The target is the bacterial DNA-directed RNA polymerase subunit omega: MDIAVDQLINKVGSLYKLVVLASRRAIELGEGAAKLVDVAKDVKPFNVALKEILDGKITYKAMEKEDK

The starting nanobody, numbered sequentially along its chain: QVQLVESGGGVVQPGRSLRLSCAASGSIFRIYLMGWYRQAPGKQRELVASIISRDGKTNYADSVKGRFTISRDNSKNTMYLQMNSLKPEDTAVYYCYALITSGDTDYLEGLTDYWGQGTQVTVSS

Predicted starting complex, target first:
Amino acid sequence: MDIAVDQLINKVGSLYKLVVLASRRAIELGEGAAKLVDVAKDVKPFNVALKEILDGKITYKAMEKEDK
Amino acid sequence: QVQLVESGGGVVQPGRSLRLSCAASGSIFRIYLMGWYRQAPGKQRELVASIISRDGKTNYADSVKGRFTISRDNSKNTMYLQMNSLKPEDTAVYYCYALITSGDTDYLEGLTDYWGQGTQVTVSS
């Protein structure tokens, strides 16, 4: 079942926040952080981050707490 | 499939201006957001400015607000970053960024980010 991009944006509440969350997580993954989801090895870090967001493994609030 | 090409970087004195350009081309279904990141030596890459294609809403990092302006030419899939009142701390490699669906689908499977090659901006007397 395909998820429409607009549904993802609505779940996060803001395209800007989605980009900030996913891109920051993608950078962490590229630096060797452990994945929080089970995905194929050739999946780009950005797309790993999207799946982590969709599976509820990371949220904007959790990212803000970690920044402190 | 999709390419982002930046131009407009260079060396300038403090207080001067530069205008960066980024053109997107290739197998584009829909562009959701375009933006600029920058990375200074020894620092993490940071989002500087973004523009949402659907409504034109912009966001800026606090450090550039009031000095930098992002804009987009919808007819050419090109965006610009006007950088006024440049400071030495703006020295960095600036990367064009875009969130795009490619191919013929508007589903999550076709959605990914794309990055330009980076253009150096150096602000020095």

The structures and binding effects below, however plausible, were computed rather than measured.

Let's talk about L99A with T112Y, both in the binder's CDR3. The pair was predicted to hurt binding badly. L99 had rested against the target's F46, while T112 had hydrogen-bonded to the target's K44 and N47. The variant could not be placed reliably on the target. Lost hydrophobic bulk at 99 or a crowding ring at 112 could each be responsible, and the starting design stayed in front.

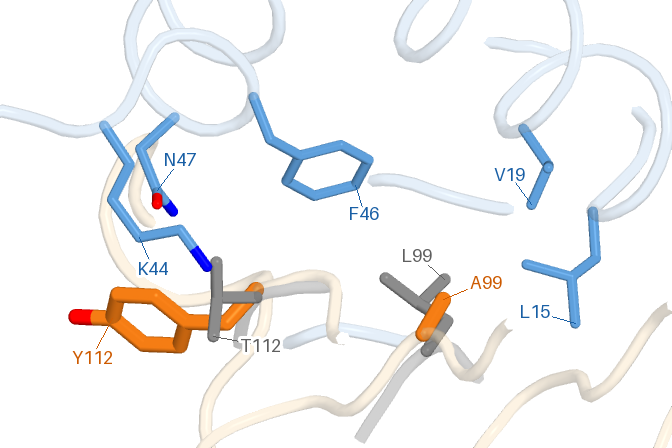
T112Y and L99A laid onto the earlier pose near target L15, V19, K44, F46 and N47, with old side chains gray, new ones orange and target residues blue. Each close-up shows one of several predicted models, with close polar atoms joined by dashes; the discussion ignores those that don't recur across predictions.

The L33F plus L108I variant's predicted affinity rose above the starting design's. In CDR1, L33 had touched the target's helical L15 and V19, and the phenylalanine reached Y16 as well. In CDR3, I108 kept the backbone hydrogen bond and side-chain contact with target I3 while adding V5 and L8. The binder's R30 also gained a salt bridge to target D6. Both swaps plausibly buried more nonpolar surface, though neither could be credited alone. This design became the current lead.

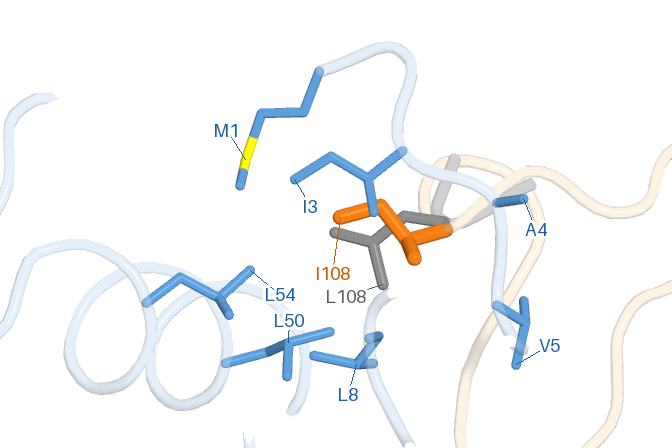
L108I among target M1, I3, A4, V5, L8, L50 and L54.

The modeled complex suggested that Y32W with T112R left binding about where the current lead had it. In CDR1, tryptophan kept the tyrosine's contacts with target V5 and I9 and added D6. R112 gave up the threonine's hydrogen bonds and lay against target K44, positive charge beside positive charge. The binder's R30 also lost its salt bridge. Gains and losses may have cancelled, or neither swap mattered much. Neither was kept.

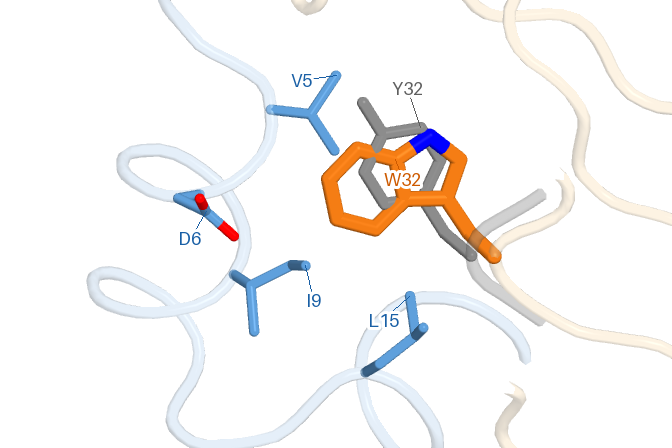
Y32W beside target V5, D6, I9 and L15.

Predicted affinity following F33V, with the current lead as reference, decreased. Valine still touched the target's L15 and V19 but no longer reached Y16. A short, branched side chain probably covered too little of this hydrophobic helix face, so F33 stayed.

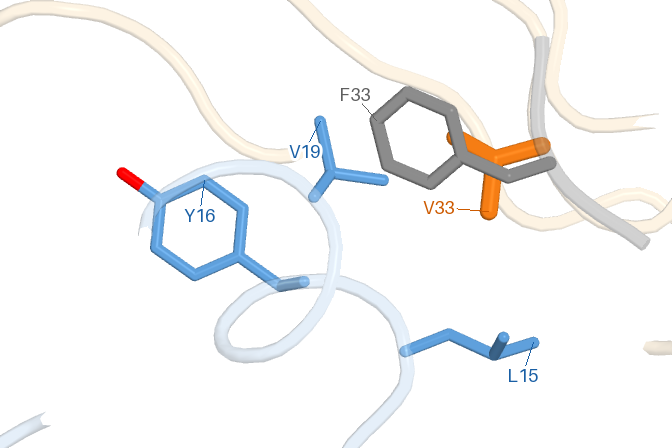
F33V next to target L15, Y16 and V19.

Let's talk about D113R in CDR3. It hurt modeled binding severely. The aspartate had made a salt bridge and a backbone hydrogen bond with target K44, and arginine kept only the contact with target F46. The binder's T112 lost its bond to target N47, and target S23 switched partners from the binder's Y37 to Y97. A new backbone bond from binder I108 to target N47 did not compensate. Reversing the charge opposite a lysine probably unsettled the whole area, and the swap was dropped.

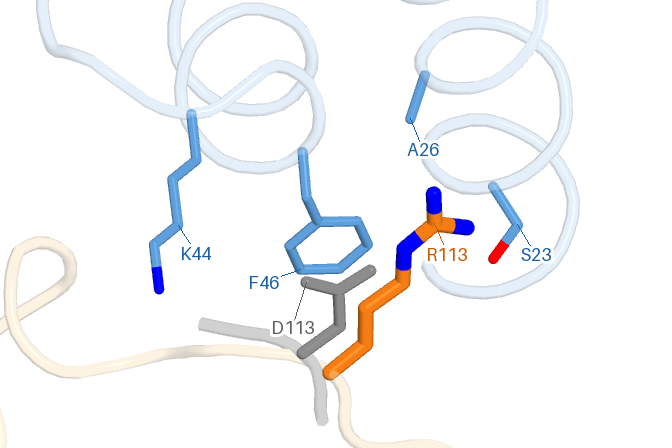
D113R with target S23, A26, K44 and F46.

The R30E plus T112P variant's computed affinity sank far below the current lead's, and no dependable bound arrangement emerged. In CDR1, R30 had paired with target D6, which a glutamate would tend to repel. Proline at 112 removed the hydroxyl and backbone NH of a residue that had bonded to target K44 and N47, and it would also constrain the loop. Either could have done the damage, and both were discarded.

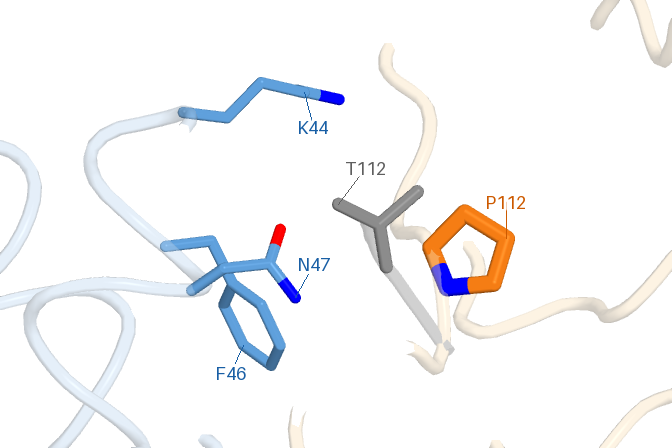
T112P laid onto the earlier pose by target K44, F46 and N47.

The modeled complex suggested that Y107F in CDR3 made no real difference to binding. The tyrosine had lain along target D2 and A4, and phenylalanine did the same while also touching I3. The hydroxyl therefore seemed dispensable. The salt bridge from binder R30 to target D6 vanished without an evident penalty, hinting that it contributed little. The current lead kept Y107.

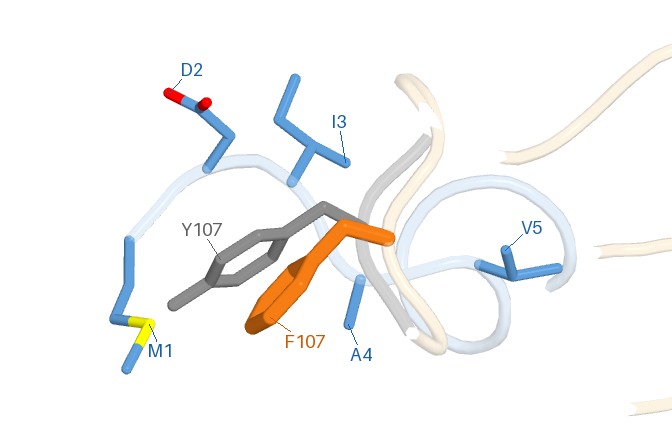
Y107F alongside target M1, D2, I3, A4 and V5.

Predicted affinity following L99R fell steeply relative to the current lead. Leucine had supplied a nonpolar partner for target F46, and with arginine there the model found no convincing way to dock the binder. Burying a long, charged side chain in hydrophobic surroundings is costly. Together with the earlier design containing L99A, this suggested a need for a medium-sized nonpolar residue, and L99 stayed.

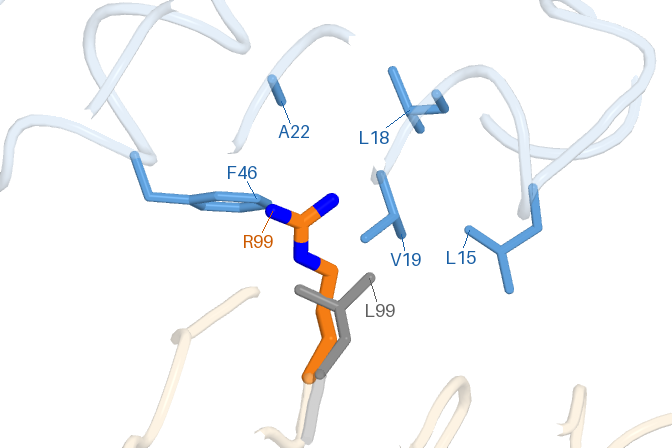
L99R laid onto the earlier pose among target L15, L18, V19, A22 and F46.

Let's talk about F33L with E109D. The combination was predicted to help binding. Back at leucine, position 33 held target L15 and V19 but let go of Y16. In CDR3, E109 had hydrogen-bonded to the backbone of target D2 while sitting close to its negative charge, whereas the shorter aspartate made no persistent contact. Elsewhere, the binder's Y32 picked up target L15 and R30 lost its salt bridge. Relief of charge repulsion was a plausible explanation, although this design alone could not separate the swaps. It became the current lead.

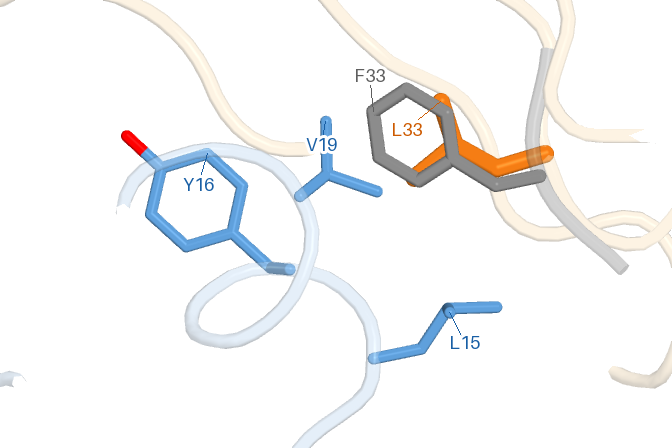
F33L facing target L15, Y16 and V19.

The L33F variant's predicted affinity climbed above that of the new lead. The ring again reached target Y16 alongside L15 and V19. The binder's D113 regained its salt bridge and backbone bond with target K44, while Y32 lost touch with target L15. Made alone, this swap showed that the model preferred phenylalanine here, which implied that E109D had driven the previous gain. The current lead now carried F33, I108 and D109.

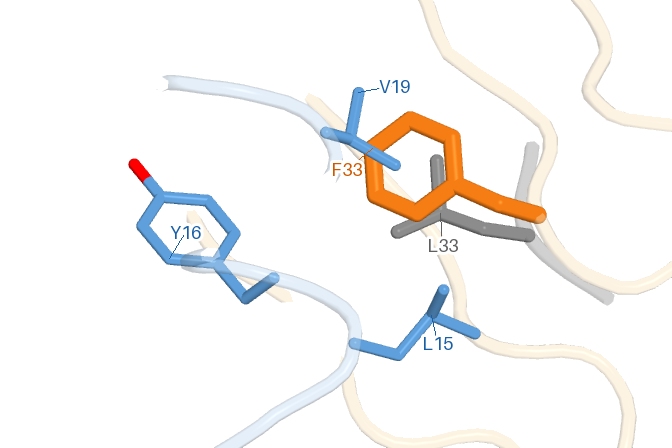
L33F against target L15, Y16 and V19.

The modeled complex suggested that Y32F with Y107W loosened binding compared with the current lead. Position 32 still touched target V5, and position 107 still lay along target D2, I3 and A4, so the contacts did not explain the drop. The missing hydroxyl at 32 or the larger ring at 107 could have mattered. Both tyrosines stayed.

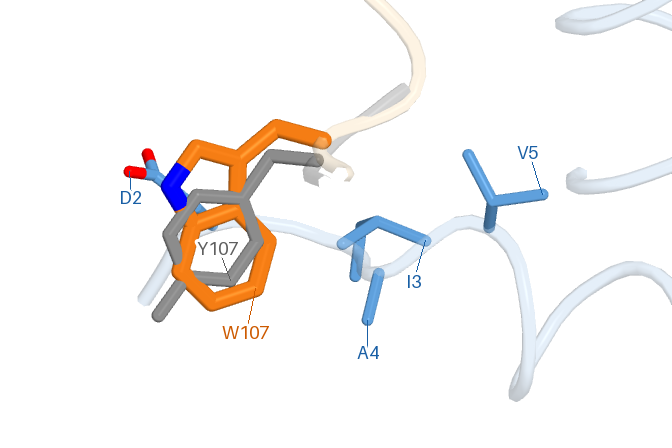
Y107W beside target D2, I3, A4 and V5.

Computed affinity following N59I with L111M decreased against the current lead. In CDR2, isoleucine touched target Y16 just as asparagine had. In CDR3, methionine preserved the leucine's contact with target V5 and its backbone bond to N47, and extended to L50. That extra reach brought no net benefit. Methionine's flexibility or the loss of a polar group at 59 may have been the cost, and neither swap was carried forward.

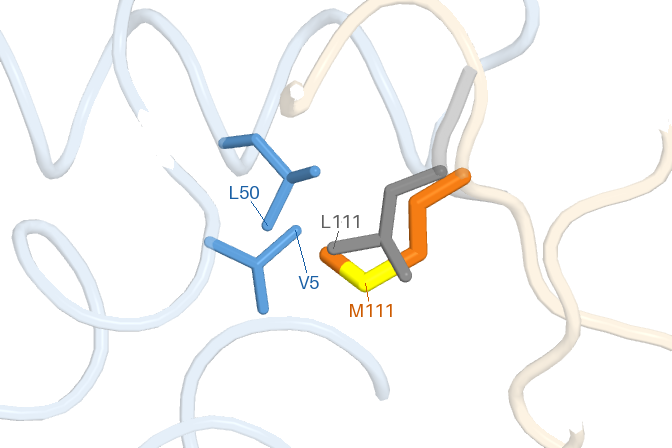
L111M near target V5 and L50.

Let's talk about Y97F with D106E, both in CDR3. They hurt predicted binding. F97 touched target V19 as the tyrosine had, and E106 retained the backbone-to-backbone hydrogen bond with target V5. Both were chemically conservative swaps, and the unchanged contacts offered no reason for the loss or any way to divide the blame. The current lead stood.

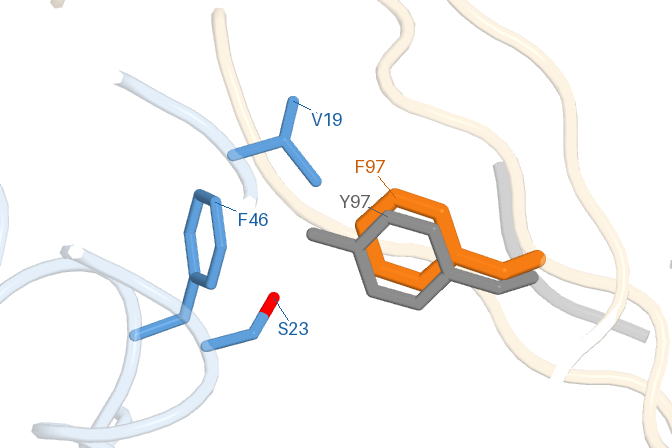
Y97F with target V19, S23 and F46.

The D113F variant's predicted affinity dropped far below the current lead's. Aspartate had tied this end of CDR3 to target K44 while touching F46, and the phenylalanine variant had no trustworthy binding position. A ring might look like a good neighbor for target F46, but it cannot form the salt bridge. As with arginine, losing the negative charge or adding bulk probably caused the trouble, so D113 remained.

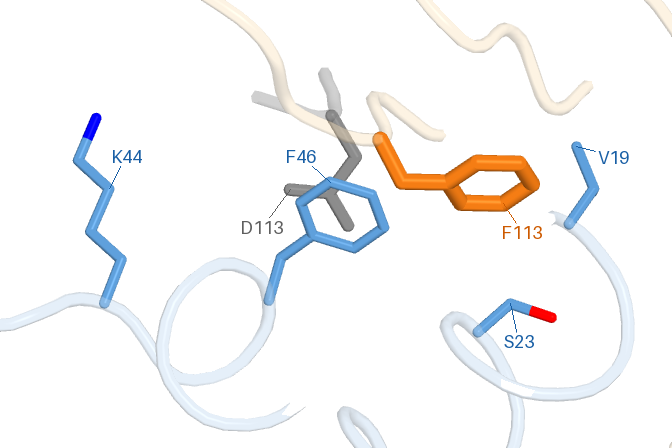
D113F among target V19, S23, K44 and F46.

The modeled complex suggested that D106L weakened binding relative to the current lead. The backbone hydrogen bond to target V5 survived, so the contacts left the decline unexplained. Since the design containing glutamate here had also slipped, aspartate's short polar side chain may have helped shape the loop. It was retained.

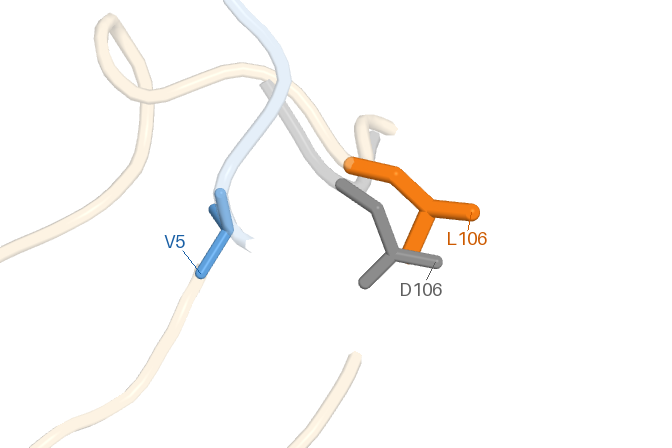
D106L next to target V5.

Predicted affinity following I52W with R54N, both in CDR2, fell sharply from the current lead's. I52 had touched only target L15, whereas tryptophan spread across L15, Y16 and V19. Meanwhile, the binder's F33 lost target L15 and Y16, and its Y37 lost the hydrogen bond to target S23, although Y32 gained target L15. N54 gave up the arginine's salt bridge to target D6, which now had the binder's negative D106 nearby. The tryptophan seemed to compete with F33 for the same surface, but the poorer charge pairing could have mattered as much. Both swaps were dropped.

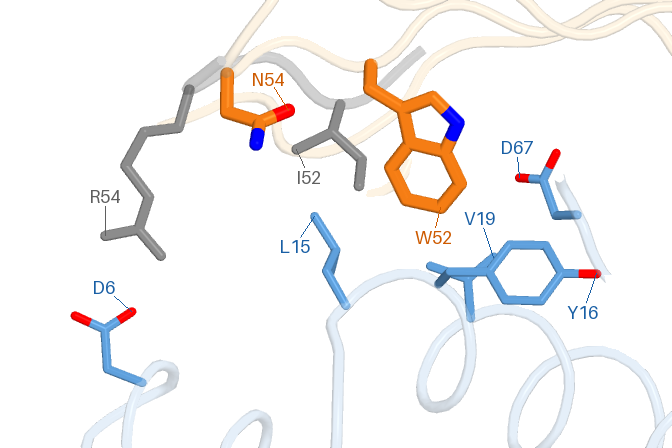
I52W and R54N with target D6, L15, Y16, V19 and D67.

Let's talk about L111I. It hurt binding in the model. Isoleucine kept the contact with target V5 and the backbone bond to target N47, so no lost interaction accounted for the result. Branching closer to the backbone may have suited the loop less well, and leucine stayed.

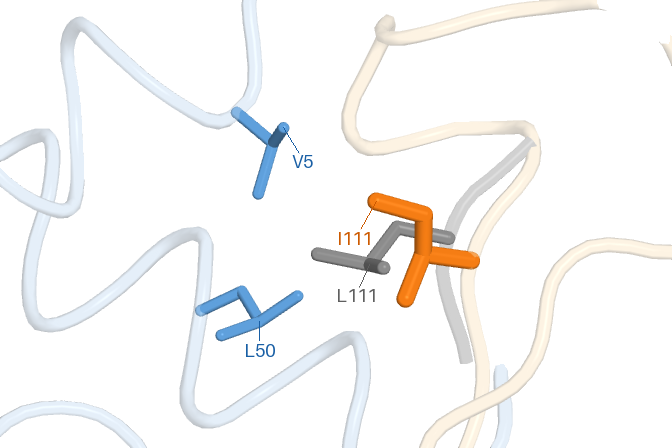
L111I beside target V5 and L50.

The Y32Q variant's computed affinity slid below the current lead's. Glutamine still touched target V5, and the binder's D106 gained a contact with that residue too, so the contacts gave no clear cause. A flexible amide may cover the valine less effectively than a broad ring, though the decline in the design containing Y32F left open a role for the hydroxyl. Y32 was kept.

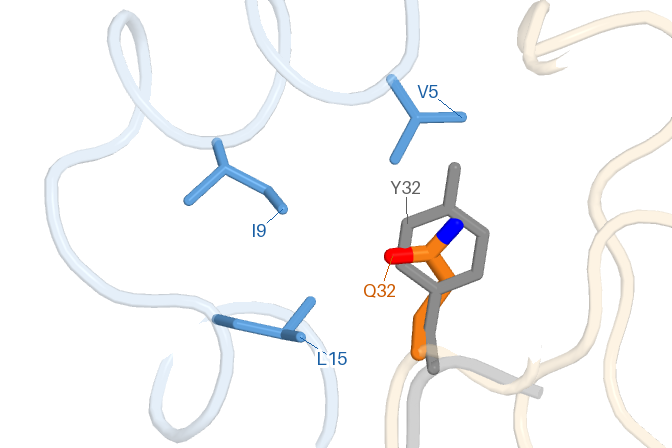
Y32Q near target V5, I9 and L15.

The best design overall carried L33F, L108I and E109D. Its predicted binding was far better than the starting design's, with moderate confidence in the modeled interface.

Its sequence: QVQLVESGGGVVQPGRSLRLSCAASGSIFRIYFMGWYRQAPGKQRELVASIISRDGKTNYADSVKGRFTISRDNSKNTMYLQMNSLKPEDTAVYYCYALITSGDTDYIDGLTDYWGQGTQVTVSS

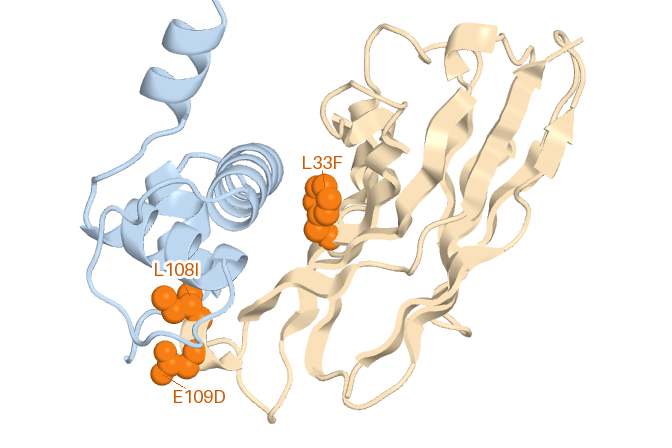
The whole final complex, with the target pale blue, the binder pale orange and the side chains that differ from the start as orange spheres.

The predictions favored well-fitted nonpolar side chains on the target's hydrophobic surfaces. Binder position 33 did best with phenylalanine spanning target L15, Y16 and V19, with I52 beside it and L99 against target F46. At the target's N-terminal end, the binder's Y32 and L111 covered V5, and position 107 accepted tyrosine or phenylalanine. Binder I108, never tested alone, nestled among target M1, I3, V5, L8 and L54, while binder 106 and 108 made backbone bonds to target V5 and I3.

Among polar positions, the clearest predicted preference was for binder D113 opposite target K44. Aspartate also did best at 106 and beat glutamate at 109, where the final model had it bonding to the backbone of target M1. The binder's T112 bonded to target K44 and N47, R54 to target D6, and framework Y37 to target S23, though no single swap established their worth.

The predictions argued against shrinking binder position 33, putting a positive charge at 99, placing arginine or a ring at 113, and using glutamine at 32, leucine at 106 or isoleucine at 111. Extra bulk at 52 and proline or tyrosine at 112 were suspect, but appeared only in paired swaps. Touching more target residues was not enough by itself, and even conservative swaps that preserved the contacts could lower predicted affinity.